The target was a zinc/iron-chelating domain-containing protein from a Euryarchaeota archaeon.

Target sequence: MITHGCCILNPFKKRKKWWDSGLKFSCLPDCGKCCNEPDGIVYLSLKDMSRLASYHSLPLNEWIKKDCRKSSDGRYILKSNEEKNTCIYFNDNLNCDVYDSKPDQCSAFPWWNENLVDKKSWEKTKEICPGIDHPKALIIDKKTIKFWIEADKVSEKGVKDSELGF

Starting nanobody, numbered sequentially along the chain: EVQLVESGGGQVETGGSLRLSCQASGSLSSLLEVAWFRQRPGKEREFVATIVIPGSLITYGSSVKGRFTISRDNAKSTVYLQMNSLKPEDTAVYYCYASNLDTESWGQGTQVTVSS

Modelled complex:
Amino acid sequence: MITHGCCILNPFKKRKKWWDSGLKFSCLPDCGKCCNEPDGIVYLSLKDMSRLASYHSLPLNEWIKKDCRKSSDGRYILKSNEEKNTCIYFNDNLNCDVYDSKPDQCSAFPWWNENLVDKKSWEKTKEICPGIDHPKALIIDKKTIKFWIEADKVSEKGVKDSELGF
Amino acid sequence: EVQLVESGGGQVETGGSLRLSCQASGSLSSLLEVAWFRQRPGKEREFVATIVIPGSLITYGSSVKGRFTISRDNAKSTVYLQMNSLKPEDTAVYYCYASNLDTESWGQGTQVTVSS
């Protein structure tokens, strides 16, 4: 008994995840299938926005006007190609024009919380991502998976005008 | 609108150092971004360094990273660009930039000349 009652559960004990032992994944070269999803929305952290503006050699406001729009609840998201409803940076060669500077949401794929909620969700994600369980992929450990889940949550929270000041 | 006054430009030999200053007419904490851009002879204006104020996020252009340092002094409403290990290709007019969501301002520019 640690104190008054040994039956008191430790409130800081983390719940085990079905993926605790890691998952096989490798982003395959020249694959653009995750970027080719129609109606995809790319939310941006302030860090993403600064990085992309700098990549384009533009002041932040000018880059925002060029490549961003707002979601219905006022968060900044990337513009889409209206004809195909894919990301504006997804090019005719089926690659990302800003791959080395891509938003954290894109870098976090496939490690989004909704993809990892259970094994059924993961199998669905595997249908669009050939890097999952690829024969030559290495195991991505729990620590790395947790990092990307958190990075995606920051992007999903997004940025609104109120966070950019007056 | 924010007024920006640059100073600190001049001539220096290769390997030397200069510190540019940009004084803003209002508080830096009310801005979205303060930055330095430069225009080399015959070239388009290019990004040098920035501070995105809400997160104090600092980013450098690849050609200056490791040699230049951007900083600010909120009490003096001043942004600095410390330029070390200068090269002839750093010769340019350096422009201070500041913005909020609705407006942006550019300084008049200060000449930096790096001799071989």

All structures and binding outcomes here were computed, and none was measured in an experiment.

Carrying Leu32Arg/Pro54Tyr/Leu101Asn, the first candidate was probably a much weaker binder than the starting template. Originally, binder Leu32 in CDR1 lay against target Leu60 and Leu164, Pro54 in CDR2 against Leu46 and Leu164, and Leu101 in CDR3 against Asp161 and Leu164. The candidate could not be placed reliably, perhaps because charged or polar groups now faced these target leucines.

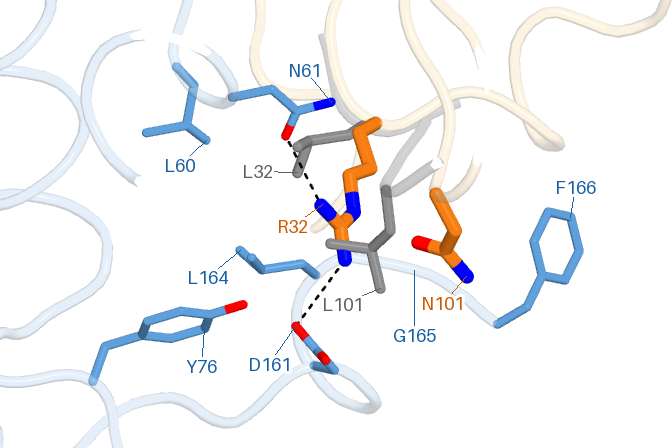
Leu32Arg and Leu101Asn near target Leu60, Asp161 and Leu164, with old side chains gray, new ones orange and target residues blue. These views use one predicted model apiece and draw its polar contacts as dashes; the text goes by what most predictions agree on, which may be fewer bonds.

Given Pro54Ile/Ser99Arg/Glu104Lys, the model expected sharply diminished binding. In CDR3, Ser99 had only grazed target Asn61, and Glu104 had sat near the like-charged target Glu62. Reversing that charge might have seemed helpful, but no dependable complex emerged, and the loss could not be assigned to one substitution.

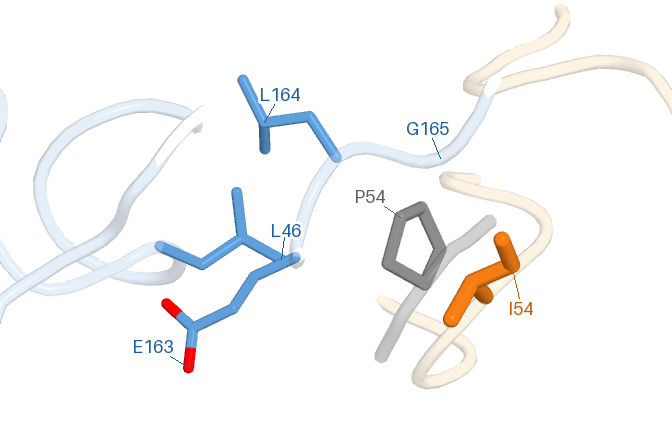
Pro54Ile near target Leu46 and Leu164, overlaid on the template's pose.

With Ser29Leu/Leu101Pro/Glu104Ala, predicted binding got better, and this candidate became the template. Pro101 rested against target Gly165 and Phe166 instead of Asp161 and Leu164, while Ala104 removed the negative charge near target Glu62. Either could have helped; CDR1 position 29 made no lasting contact before or after. In CDR2, Thr59 exchanged its contact with target Ser54 for a hydrogen bond to Ser50.

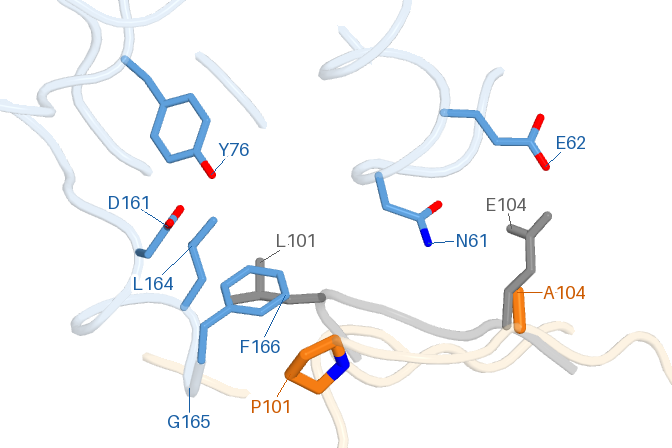
Leu101Pro and Glu104Ala with target Glu62, Leu164, Gly165 and Phe166.

Carrying Leu32Lys/Val52Phe/Tyr97Met, the binder was probably far weaker than the template. CDR2 Val52 had nestled against target Leu46 and Leu60, and CDR3 Tyr97 against target Pro59. The binding mode became uncertain, plausibly because the substitutions put charge and bulk beside the target leucines and withdrew an aromatic ring from the proline.

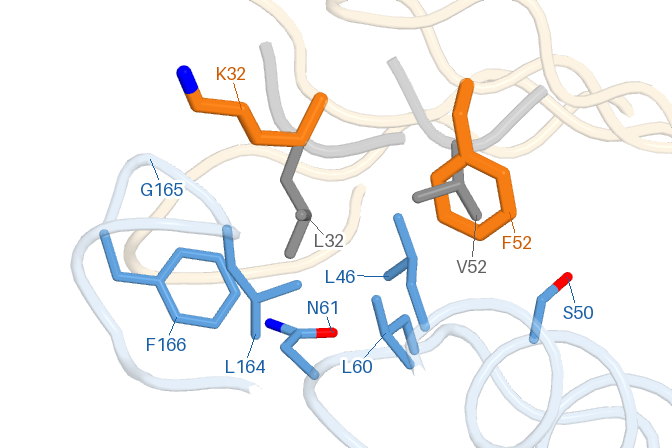
Leu32Lys and Val52Phe near target Leu46, Leu60 and Leu164.

Given Val52Thr/Pro54Lys, expected binding fell steeply. Threonine is shaped like valine but more polar, and it only brushed target Leu46, Ser50 and Leu60. Lys54 reached target Gly165, whereas the template's Pro54 had lightly touched Leu46 and Glu163. Binder Leu32 and Glu33 gained contacts, but these apparently did not offset the looser fit at position 52 and the loss of Thr59's hydrogen bond.

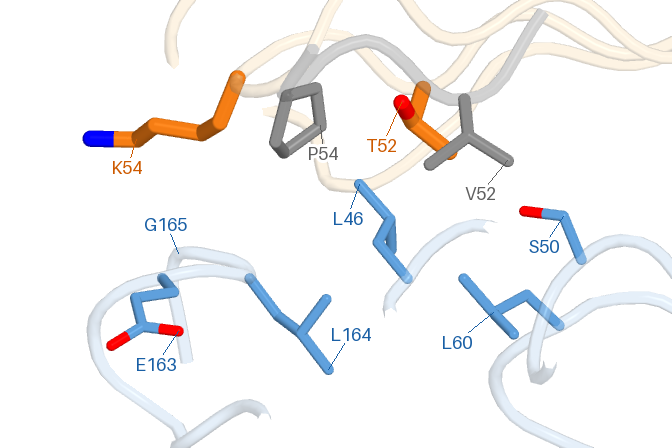
Val52Thr and Pro54Lys with target Leu46, Leu60 and Gly165.

When it came to Asn100Ser/Pro101Ala in CDR3, predicted binding stayed about where it was, and the template was kept. Ser100 formed a backbone hydrogen bond to target Asn61, which Asn100 had only skimmed. Ala101 retained target Phe166 but lost Gly165. The changes may have cancelled, or both may have mattered little.

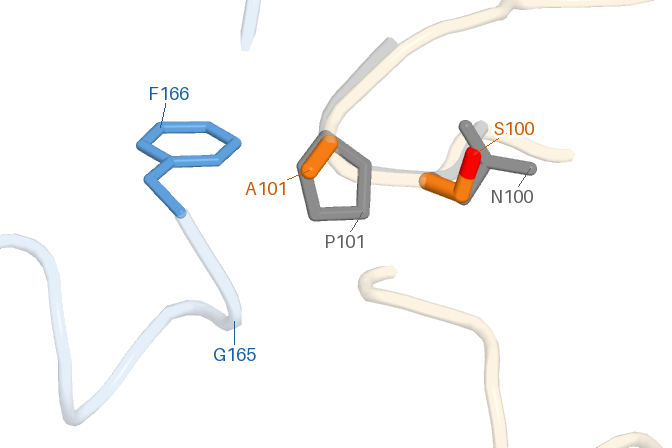
Asn100Ser and Pro101Ala beside target Gly165 and Phe166.

Carrying Val52Met/Pro101Met, the candidate was probably a weaker binder than the template. Met52 held target Leu60 but traded Leu46 for Ser50, while Met101 kept proline's partners. Framework Phe47 added a backbone hydrogen bond to target Ser57. The lost leucine contact suggested that a long, flexible side chain fitted position 52 less well than compact valine.

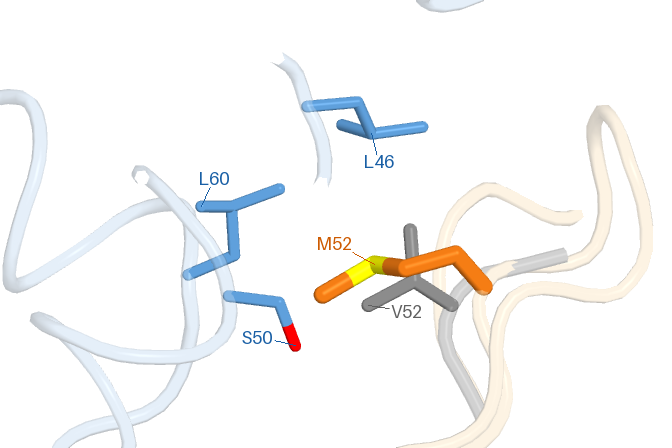
Val52Met with target Leu46, Ser50 and Leu60.

Given Glu33Gln/Leu57Ile/Pro101Leu, the model expected essentially unaltered binding, and the template stood. In CDR1, Gln33 preserved glutamate's hydrogen bond to the backbone of target Leu60 and its contact with that residue, so the charge appeared dispensable. In CDR2, Ile57 met target Leu46 and Lys47 as leucine had. Leu101 kept target Phe166 but not Gly165.

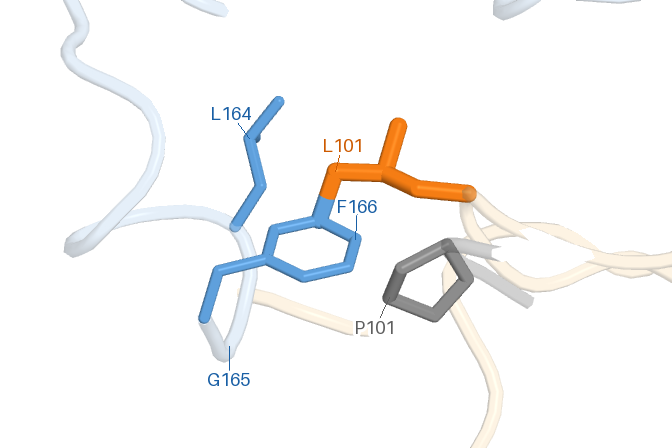
Pro101Leu near target Leu164, Gly165 and Phe166.

With Leu57Trp/Pro101Phe/Ala104Gln, predicted binding got much worse. Trp57 and Phe101 kept their predecessors' partners, and Gln104 added a hydrogen bond to target Glu62. Binder Pro54 and Thr59 also regained contacts with target Leu46 and Ser54, respectively. The contacts did not explain the decline, although the large rings may have fitted poorly.

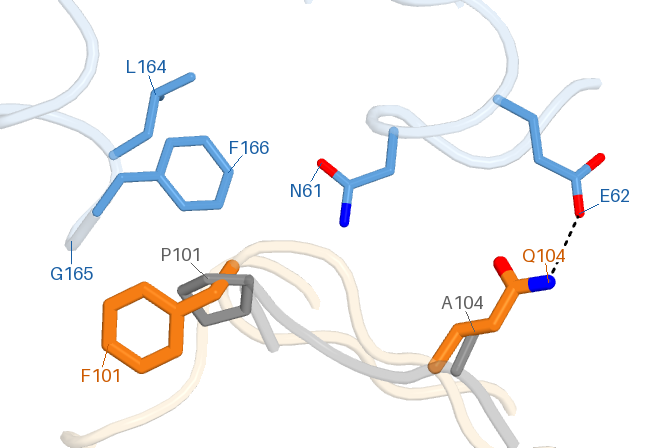
Pro101Phe and Ala104Gln with target Glu62, Gly165 and Phe166.

Carrying Leu32Arg/Leu57Ala/Ser99Gly, the binder was probably much weaker than the template. Arg32 formed a salt bridge with target Asp161 and a hydrogen bond to Asn61, and touched Leu164 and Phe166, but left Leu60. Ala57 no longer reached target Lys47, and Gly99 remained marginal. Despite some gains elsewhere, Val52 lost target Leu60, framework Trp106 lost target Pro59, and Thr59 lost its hydrogen bond. The new polar bonds seemed a poor exchange for the hydrophobic fit.

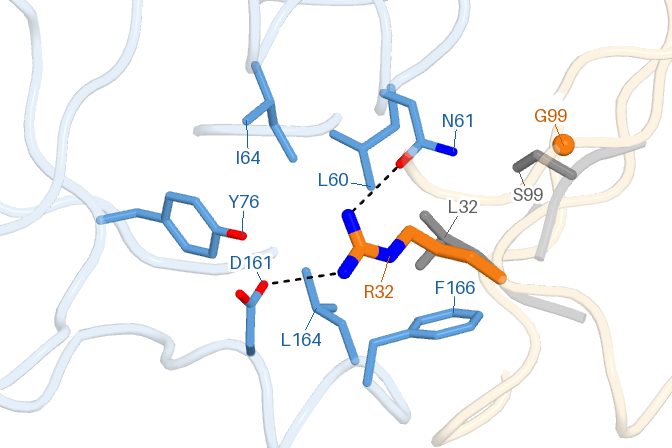
Leu32Arg and Ser99Gly with target Leu60, Asn61, Asp161 and Leu164.

Given Glu33Asp/Pro54Ser, expected binding was greatly diminished, and the complex could not be modelled with confidence. Aspartate, a methylene shorter than glutamate, may have fallen short of the target Leu60 backbone. Pro54 touched the target only lightly, so any cost of serine might have come from loosening CDR2.

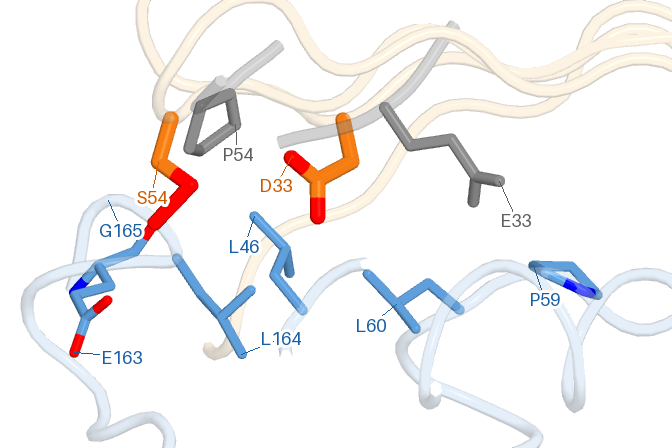
Glu33Asp and Pro54Ser near target Leu46, Pro59 and Leu60.

When it came to Thr50Tyr/Pro54Ile/Leu57Glu, all in CDR2, predicted binding worsened greatly, with no trustworthy placement. Binder Thr50 had lain just within reach of target Ser50 and Ser54, where tyrosine may have crowded the helix. Glu57 offered a charge to target Lys47 but gave up a hydrophobic partner for Leu46, and Pro54 was again lost.

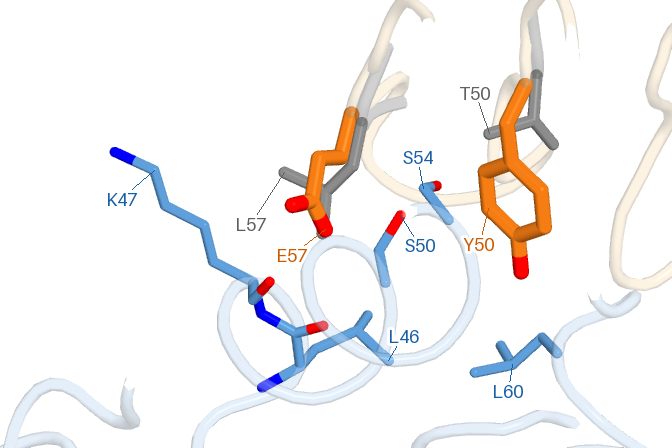
Thr50Tyr and Leu57Glu near target Leu46, Lys47, Ser50 and Ser54, overlaid on the template's pose.

Carrying Glu33Asn/Thr50Asp/Thr59Ile, the candidate was probably a far weaker binder, and its position was unresolved. Asn33 shortened the side chain that had bonded to target Leu60, and Ile59 lacked a hydroxyl for target Ser50. Asp50 added a charge that may have been costly to bury.

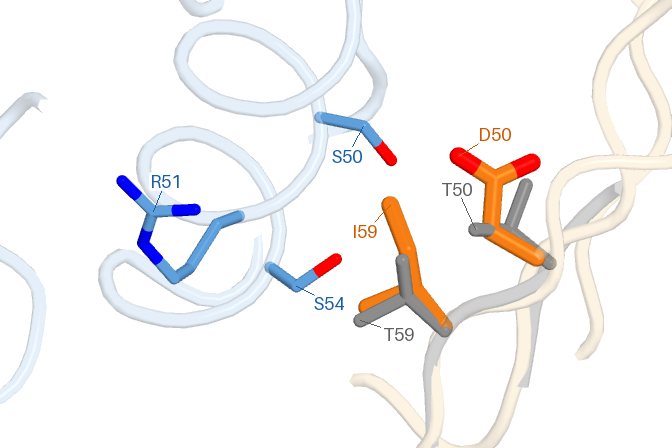
Thr59Ile and Thr50Asp near target Ser50, Arg51 and Ser54, overlaid on the template's pose.

Given Leu32Tyr/Pro101Val, the model expected much poorer binding and settled on no reliable arrangement. Position 101 had accepted alanine and leucine against target Phe166, so suspicion fell more on the bulky Tyr32 beside target Leu60 and Leu164, although valine was never tested alone.

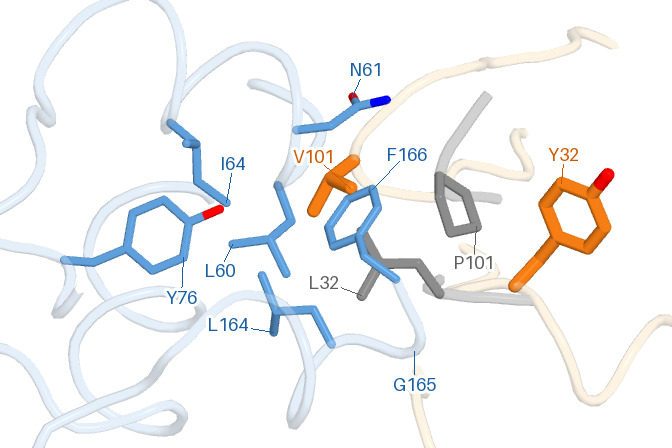
Leu32Tyr and Pro101Val near target Leu60, Leu164 and Phe166, overlaid on the template's pose.

With Leu57Ile/Asp102Glu, predicted binding improved, and this candidate became the template. Ile57 kept leucine's contacts with target Leu46 and Lys47, and CDR3 position 102 had no persistent partner in either form. The contacts did not account for the gain, and because Ile57 had also appeared in a neutral candidate, neither substitution could be credited alone.

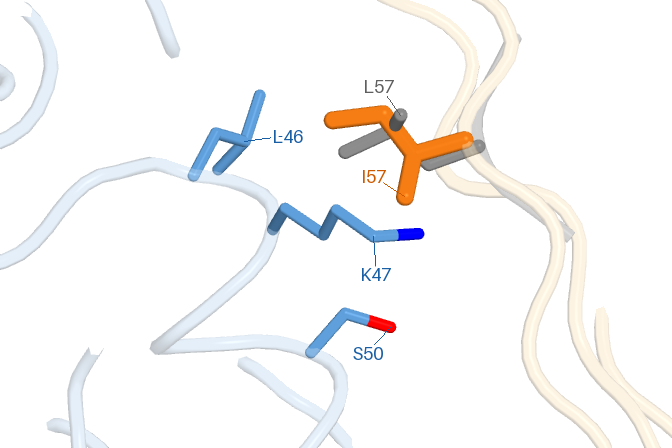
Leu57Ile with target Leu46, Lys47 and Ser50.

Carrying Leu32Asn/Tyr97Leu/Pro101Tyr, the binder was probably far weaker than the new template and could not be positioned convincingly. Asn32 put a polar amide where leucine had met target Leu60 and Leu164, Leu97 removed the ring beside target Pro59, and Tyr101 added bulk near target Gly165 and Phe166. Any of these could have contributed.

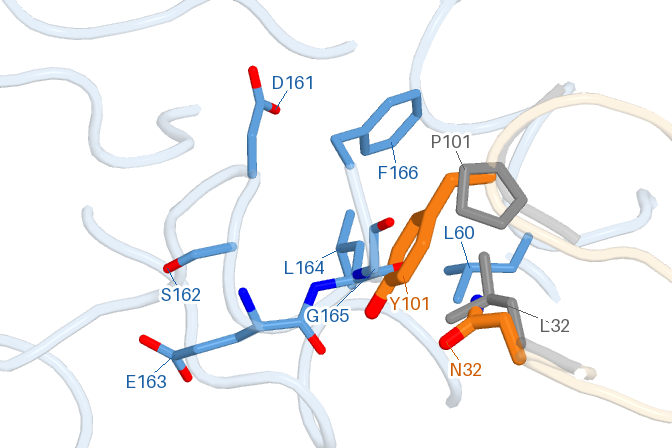
Leu32Asn and Pro101Tyr near target Leu60, Leu164 and Phe166, overlaid on the template's pose.

The best design carried Ser29Leu/Leu57Ile/Leu101Pro/Asp102Glu/Glu104Ala, had a confidently modelled interface, and was predicted to bind better than the starting nanobody.

Final sequence: EVQLVESGGGQVETGGSLRLSCQASGSLLSLLEVAWFRQRPGKEREFVATIVIPGSIITYGSSVKGRFTISRDNAKSTVYLQMNSLKPEDTAVYYCYASNPETASWGQGTQVTVSS

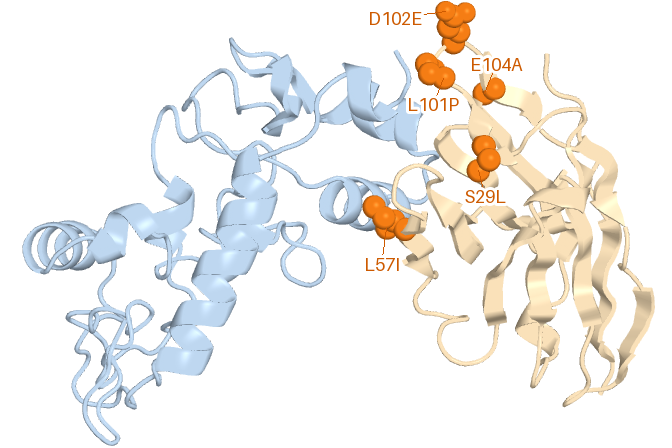
The final complex, with the target pale blue, the binder pale orange and side chains that differ from the start as orange spheres.

Overall, the predictions favored modestly sized aliphatic side chains against the target's helical Leu46, Leu60 and Leu164: leucine at binder position 32, valine at 52, and isoleucine or leucine at 57. They also favored retaining Pro54 and the binder's aromatic cover of the target's Ser57–Pro59 loop, provided by Tyr97 and framework Phe37, Phe47 and Trp106, although the framework residues were never varied.

The preferred polar partners were glutamate or glutamine at binder position 33, long enough to reach the target Leu60 backbone, and Thr59 for target Ser50. Proline at binder position 101 suited target Gly165 and Phe166, with alanine and leucine tolerated, and a small, neutral residue at 104 appeared to suit the neighborhood of target Glu62.

Since substitutions always came in groups, individual effects remained inferences. The predictions nonetheless argued against replacing binder Leu32, Val52 or Pro54, shortening residue 33, putting bulk or charge at 50, placing aromatic rings at 57 or 101, and sacrificing hydrophobic contact for a new salt bridge.